The target was large ribosomal subunit protein uL29 from Euryarchaeota: MGKFKLRPDEIREMTPEERREKLKELKAELLREMTSKSISGVPDNPGRVKEIKKNIARILTTEREEELRKIRETEKG

The starting antibody Fv, with heavy (HC) and light (LC) chains each numbered sequentially, was: VH: QVQLQESGPGLVKPSQTLSLTCSFSGFPDPNRSYIMGWIRQPSGKGLEWLAHISQRGRARYNPSLKSRLTISKDTSKNQVSLKITSVTAADTAVYFCAHMYKGEFYYQYWGQGTLVTVSS VL: DIQMTQSTSSLSASVGDRVTITCRASQSIGGSFNWYQQKPGKAVKLLIYYASNLQSGVPSRFSGSGSGTDYTLTISSLQQEDFATYFCQQSYSPYPTFGQGTKLEIK

This is the structural model for those sequences.
């Protein structure tokens, strides 16, 4: 399975709407895998669950970093 | 010093393809990734974003015009080009190229614009 | 599709006046919002980025404010060179859209 790691530089190129939509997509896929686990006792794709969770965390971390950067720019002005 | 210069045909007949080129140079952070865009303005009207292309070649298009637009780049010449197919009088406008840095969602440097008139 | 509305298409004022230009987005855009100035025959100039940040080289009499859907550009003491058309623009979506413009005429 190829890795679908979202890199911070790619996330920074996303507009706020794009990041929100990507998060929505990732969360929907995570829900589908967790629902499958609840029914069968195992996720259909355990490695994919881990990758989805990592990408969600990367987006949220990058958004926080960008918000802090904007605050510092405003305080310098 | 920053330079952006649009070049276009001036006059184009209906149904033909409009081709525009923008030559650019002199951005303050020359090693920082950038995105070049095209924006147009019909006479006495507002600005309409058309397309942009990243330094790596990733293009994005105004959805209402996407079927008629092609944006391309020649990185070795510091040029970006836009083609608009099947033009009508509604495509008469001043066409601007503009620059933004990756991750900064505002057009920081603009050209002076080039007028394109679509007329028989 | 995010529509940007500048309700005033033309505005007249005198040198020295305080001028406010408004822009409303059709949905919340979280401050992903910019102001541009356009003078006839000249390149468009960025004034304000991300709602309130003054671009380098722009006079301090210009300021921006707003959040959510409602944004303003203020010129604290109007100068002769401020005769221009002012456009707002959202950068929240992957497809930027502009307001129709507000033409500022000096009396």
């Amino acid at each position: 399975m190829g890795k679908f790691k979202l890199r911070p530089d790619e996330i920074r190129e996303m507009t706020p709407e794009e990041r929100r939509e990507k998060l929505k997509e990732l969360k929907a896929e995570l829900l589908r895998e967790m629902t499958s686990k609840s029914i069968s006792g195992v996720p259909d794709n355990p490695g994919r669950v881990k990758e989805i969770k990592k990408n969600i965390a990367r987006i949220l971390t990058t958004e926080r970093e960008e918000e802090l950067r904007k605050i510092r720019e405003t305080e310098k002005g | 010093q920053v330079q952006l210069q649009e070049s276009g045909p001036g006059l184009v007949k209906p149904s033909q393809t409009l081709s525009l080129t923008c030559s650019f140079s002199g951005f303050p952070d020359p090693n920082r990734s950038y995105i070049m865009g095209w924006i147009r303005q019909p006479s006495g009207k507002g600005l309409e974003w058309l397309a942009h292309i990243s330094q790596r070649g990733r293009a994005r298009y105004n959805p209402s015009l996407k079927s008629r637009l092609t944006i391309s780049k020649d990185t070795s010449k510091n040029q970006v080009s836009l083609k608009i197919t099947s033009v009508t009088a509604a495509d008469t406008a001043v066409y601007f190229c503009a620059h933004m840095y990756k991750g900064e969602f505002y057009y920081q440097y603009w050209g002076q614009g080039t007028l394109v008139t679509v007329s028989s | 599709d995010i529509q940007m509305t500048q309700s005033t298409s033309s505005l007249s004022a005198s040198v020295g006046d305080r001028v406010t230009i408004t822009c409303r987005a059709s949905q919340s855009i979280g401050g992903s919002f910019n102001w541009y100035q356009q003078k006839p025959g000249k390149a468009v100039k960025l004034l304000i980025y991300y709602a309130s940040n003054l671009q380098s080289g722009v006079p301090s009499r210009f300021s921006g404010s707003g959040s959510g859907t409602d944004y303003t550009l203020t010129i604290s003491s109007l100068q002769q060179e401020d005769f221009a058309t002012y456009f707002c623009q959202q950068s929240y979506s992957p497809y930027p859209t502009f307001g129709q413009g507000t033409k500022l005429e000096i009396k």

All structures, and all judgments of whether a substitution strengthened, weakened or preserved binding, came from computation rather than measurement.

## Round 1: HC F105D

Aspartate replaced HC Phe105, a CDR-H3 residue that lay against target Glu13, Met14 and Thr15. The variant was predicted to bind far less tightly than the starting design, which remained the running best. No reliable pose emerged. A short carboxylate probably lost the ring's packing while bringing negative charge to an acidic patch.

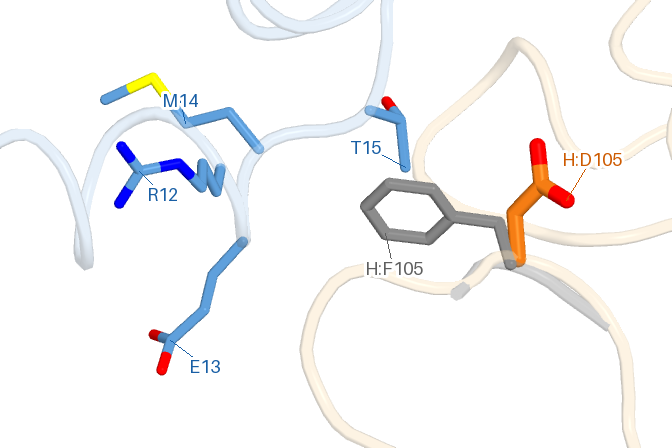
HC F105D overlaid on the earlier pose, with the old side chain in gray, the new one in orange and target Arg12, Glu13, Met14 and Thr15 in blue. Each close-up shows one of several predicted models, with close polar atoms joined by dashes; some don't hold up in repeat predictions, and the text doesn't count them.

## Round 2: LC Y92H

LC Tyr92 in CDR-L3 rested on target Pro16 and Glu17, hydrogen-bonded to Arg20, and made backbone hydrogen bonds with Thr15 and Glu17. With Y92H introduced, predicted affinity fell, and tyrosine was kept. The variant could not be placed with certainty, but its smaller, more polar ring may have covered this surface less well.

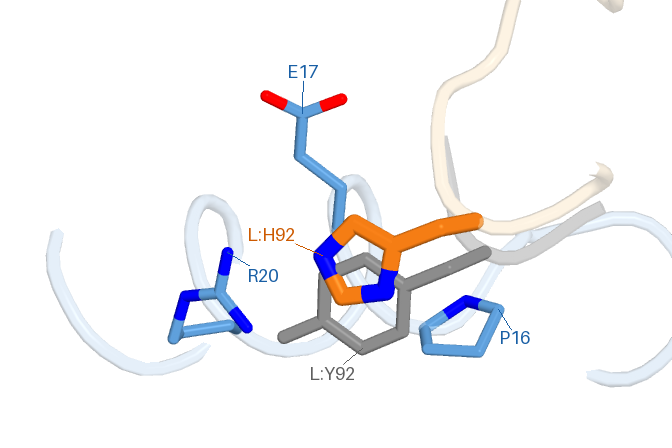
LC Y92H with target Pro16, Glu17 and Arg20.

## Round 3: LC Y92F

Y92F removed only the hydroxyl from the same LC tyrosine, the partner of target Arg20. The binder was expected to track the running best closely, and the substitution was not adopted. Phe92 preserved the packing and backbone bonds, and leaned on target Arg20 without hydrogen-bonding to it. Elsewhere, HC Lys102 gained a salt bridge to target Asp9. The hydroxyl therefore appeared dispensable.

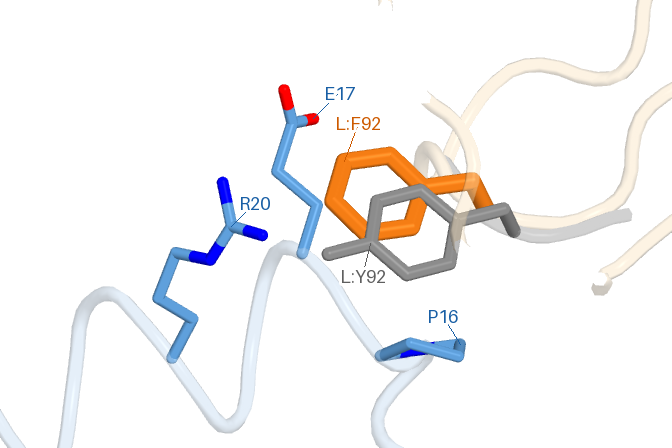
LC Y92F with target Pro16, Glu17 and Arg20.

## Round 4: LC Y92Q

Glutamine next replaced the LC Tyr92 ring over target Pro16 and Glu17. This variant was predicted to bind less tightly than the running best and was set aside. Its pose was unresolved. Together, the substitutions here suggested that a large, mostly nonpolar ring mattered more than side-chain hydrogen bonding.

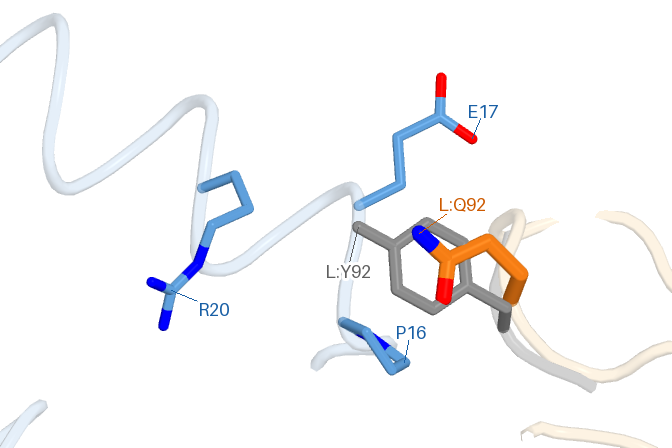
LC Y92Q with target Pro16, Glu17 and Arg20.

## Round 5: LC N53I

LC Asn53 in CDR-L2 hydrogen-bonded to target Thr74. With N53I introduced, computed affinity rose, and the variant became the running best. Ile53 gave up that bond and packed against target Glu73, while HC Lys102 gained a salt bridge to target Asp9. Charged helical residues also expose methylene groups, which probably offered isoleucine a suitable nonpolar surface.

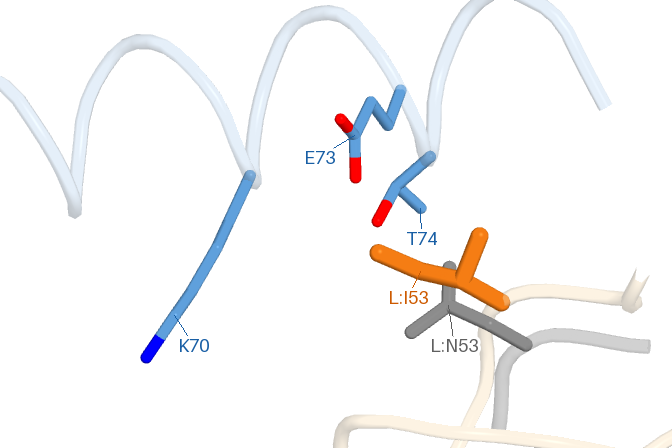
LC N53I with target Lys70, Glu73 and Thr74.

## Round 6: HC K102N

HC Lys102 in CDR-H3 formed salt bridges with target Asp9 and Glu13 and lay against the latter. With K102N included, the binder was expected to outbind the running best, and the substitution was carried forward. Asn102 hydrogen-bonded to the target backbone at Asp9 and Glu13 and packed against Arg12 and Glu13. HC Ser54 also gained a hydrogen bond to target Glu13, and HC Gly103 a backbone-to-backbone bond with target Arg12. The shorter amide probably let the loop settle closer, outweighing the lost salt bridges.

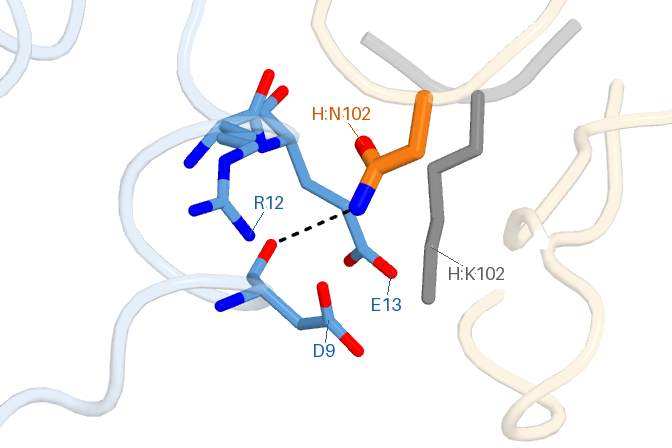
HC K102N with target Asp9, Arg12 and Glu13.

## Round 7: HC R60N

Asparagine replaced HC Arg60 in CDR-H2, which formed a salt bridge with target Glu18 and hydrogen-bonded to the Glu13 backbone. The variant was predicted to bind far less tightly than the running best and was dropped. It had no dependable pose. Asparagine presumably lacked both the charge and the reach for those contacts.

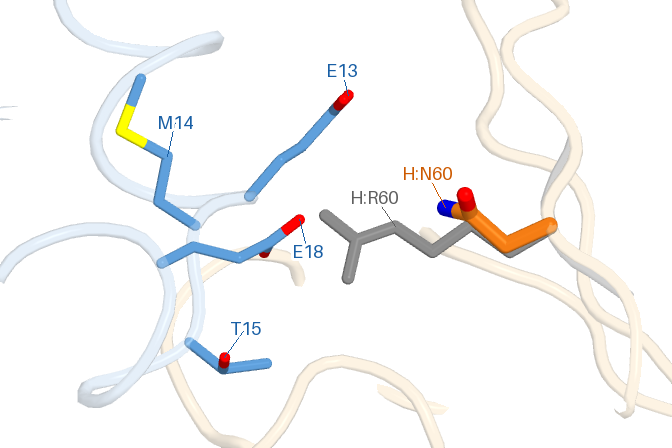
HC R60N overlaid on the earlier pose, with target Glu13, Met14, Thr15 and Glu18.

## Round 8: LC Y50L

LC Tyr50 in CDR-L2 rested against target Lys70. With Y50L introduced, modelled affinity held steady, and the running best was unchanged. Leu50 still contacted target Lys70, although LC Ile53 lost its packing against target Glu73. Either an aromatic or an aliphatic side chain seemed adequate beside this lysine.

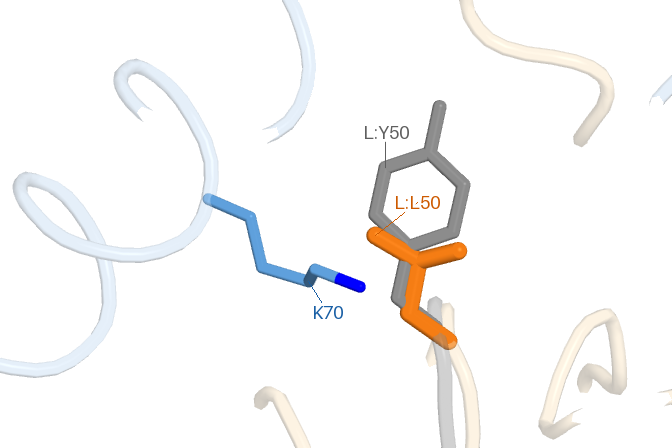
LC Y50L with target Lys70.

## Round 9: HC N102P

Proline replaced HC Asn102, which bonded to the target backbone at Asp9 and Glu13. As long as N102P was included, the binder was expected to fall far short of the running best, so asparagine stayed. No clear binding mode was found. Proline cannot donate hydrogen bonds, and its ring may also have distorted CDR-H3.

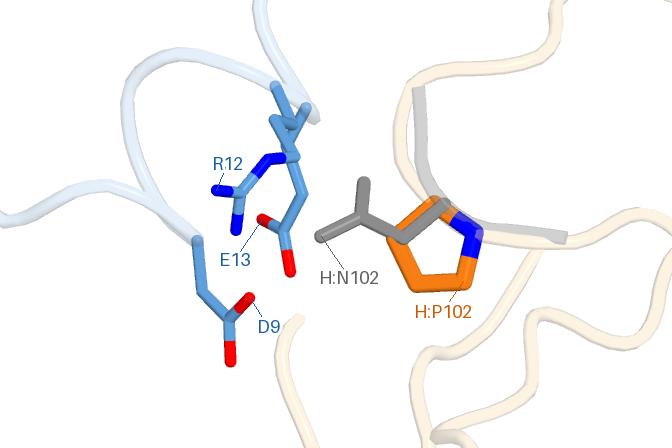
HC N102P overlaid on the earlier pose, with target Asp9, Arg12 and Glu13.

## Round 10: HC R32D

R32D reversed the charge of HC Arg32, a CDR-H1 residue without persistent target contact. The variant was predicted to bind less tightly than the running best and was not retained. Asp32 made no lasting contact either, so contacts did not explain the result. Longer-range repulsion from the acidic site was one possibility.

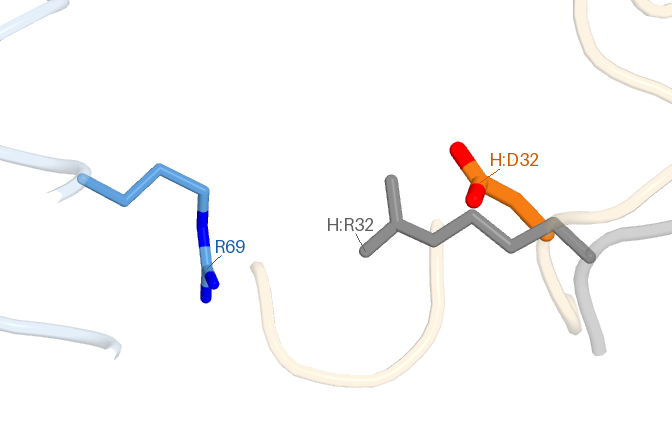
HC R32D with target Arg69.

## Round 11: HC F105S

HC Phe105 still covered target Glu13, Met14 and Thr15. With F105S introduced, computed affinity fell sharply, and phenylalanine was kept. The pose shifted, and Ser105 hydrogen-bonded to target Glu17. HC His52 gained a bond to target Glu18, and HC Ser54 and Arg56 made new contacts with target Glu13. However, HC Asn102 lost its bonds to the target backbone and its packing against target Arg12, suggesting that the ring had helped seat the loop.

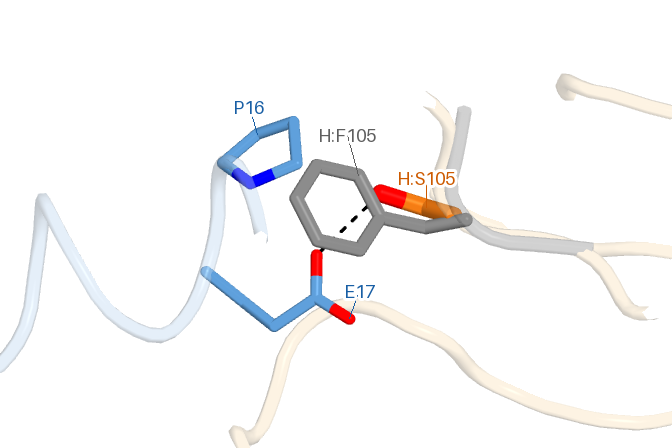
HC F105S with target Pro16 and Glu17, the earlier binder overlaid on the variant's pose.

## Round 12: HC F105L

Leucine offered a nonpolar but smaller replacement for HC Phe105 over target Glu13 to Thr15. With F105L included, the binder was expected to underperform the running best by a wide margin, and the variant was discarded. It adopted a different pose, with Leu105 against target Arg32, Thr35 and Ser36. Hydrophobicity alone thus seemed insufficient at the original site, which probably needed the broad, flat ring.

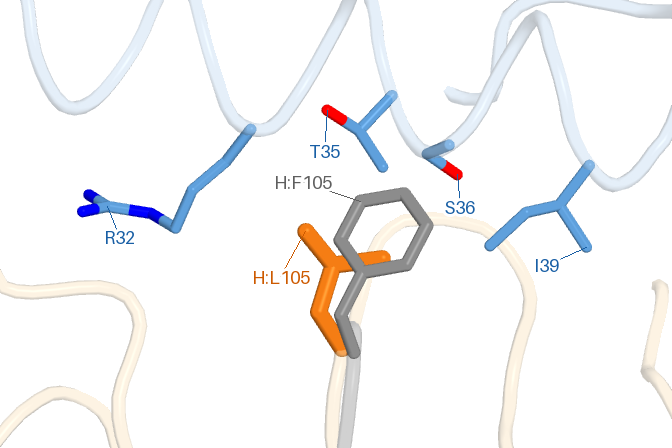
HC F105L with target Arg32, Thr35, Ser36 and Ile39, the earlier binder overlaid on the variant's pose.

## Round 13: LC G31D

Aspartate replaced LC Gly31 in CDR-L1, which had no consistent contact with the target. The variant was predicted to bind more tightly than the running best and took its place. Asp31 formed a salt bridge with target Lys70, which apparently outweighed its proximity to the like-charged target Glu67.

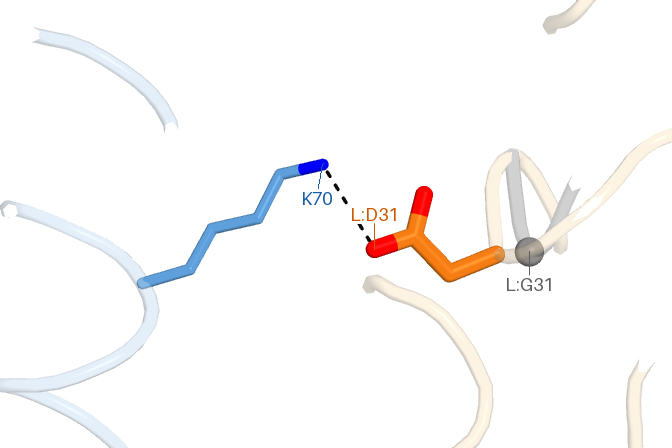
LC G31D with target Lys70.

## Round 14: HC R58N

HC Arg58 in CDR-H2, initially paired with target Glu13, now formed a salt bridge with Glu18. With R58N introduced, predicted affinity fell steeply, and arginine was retained. The complex was poorly defined. As at HC position 60, a short neutral amide probably could not replace a long cation facing these glutamates.

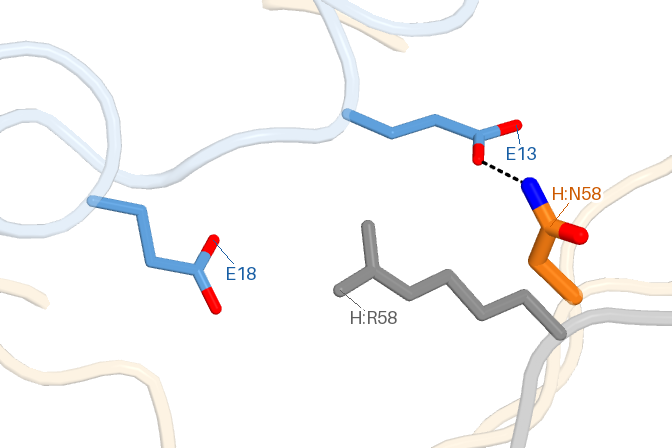
HC R58N with target Glu13 and Glu18.

## Round 15: HC S54Y

HC Ser54 in CDR-H2 hydrogen-bonded to target Glu13. As long as S54Y was included, the binder was expected to trail far behind the running best, so serine stayed. In a different pose, Tyr54 lay against target Asp9, Glu10 and Glu13 and hydrogen-bonded to Glu10. The ring was probably too bulky for the original arrangement.

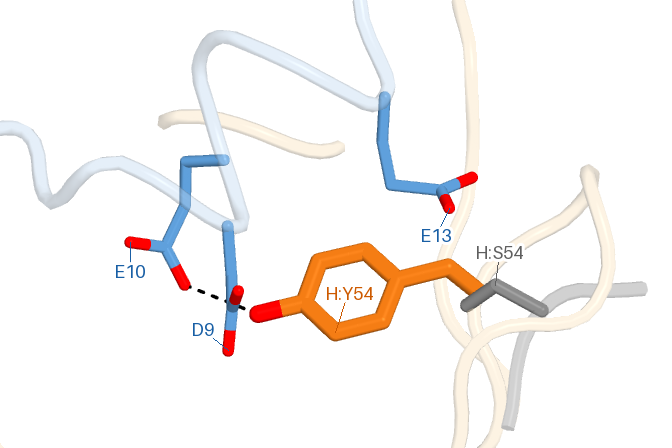
HC S54Y with target Asp9, Glu10 and Glu13.

## Round 16: LC Y49L

Leucine replaced the LC framework residue Tyr49, which packed against and hydrogen-bonded to target Glu73. The variant was predicted to bind about as tightly as the running best and was not carried forward. Leu49 made no sustained target contact, and HC Phe105 lost its packing against target Glu13. The tyrosine's contacts apparently contributed little overall.

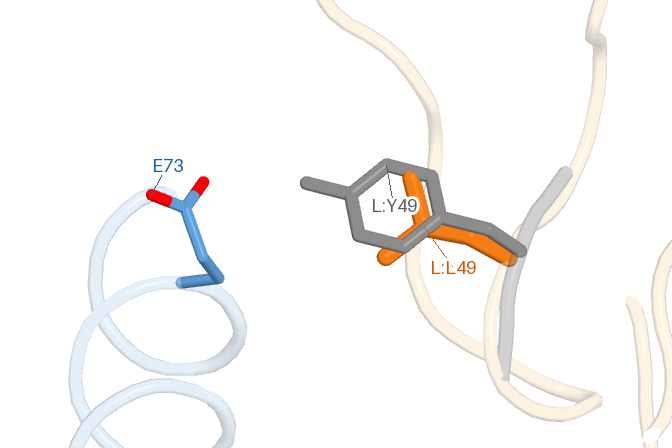
LC Y49L with target Glu73.

## Final design and target preferences

The best design combined LC N53I, HC K102N and LC G31D. It was predicted to bind far more tightly than the starting design, through a well-defined interface.

Its sequence was: VH: QVQLQESGPGLVKPSQTLSLTCSFSGFPDPNRSYIMGWIRQPSGKGLEWLAHISQRGRARYNPSLKSRLTISKDTSKNQVSLKITSVTAADTAVYFCAHMYNGEFYYQYWGQGTLVTVSS VL: DIQMTQSTSSLSASVGDRVTITCRASQSIGDSFNWYQQKPGKAVKLLIYYASILQSGVPSRFSGSGSGTDYTLTISSLQQEDFATYFCQQSYSPYPTFGQGTKLEIK

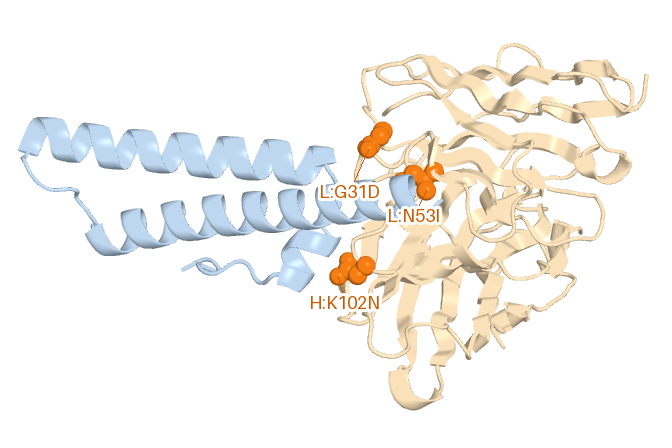
The whole final complex, with the target in pale blue, the binder in pale orange and the side chains that differ from the start as orange spheres.

Along target Asp9 to Arg20, the predictions favored phenylalanine at HC 105 over Glu13 and the Met14–Thr15 loop, and tyrosine or phenylalanine at LC 92 over target Pro16 and Glu17. They also favored arginines at HC 58 and 60 facing target Glu18, an asparagine at HC 102 bonding to the target backbone, and a small serine at HC 54.

On the target helix bearing Lys70 and Glu73, they favored a carboxylate at LC 31 and a nonpolar isoleucine at LC 53. LC 49 and 50 each tolerated leucine in place of tyrosine.

The predictions argued against removing the HC 105 ring, neutralizing HC Arg58 or Arg60, and placing smaller polar residues at LC 92. They likewise disfavored proline at HC 102, a bulky ring at HC 54 and negative charge at HC 32.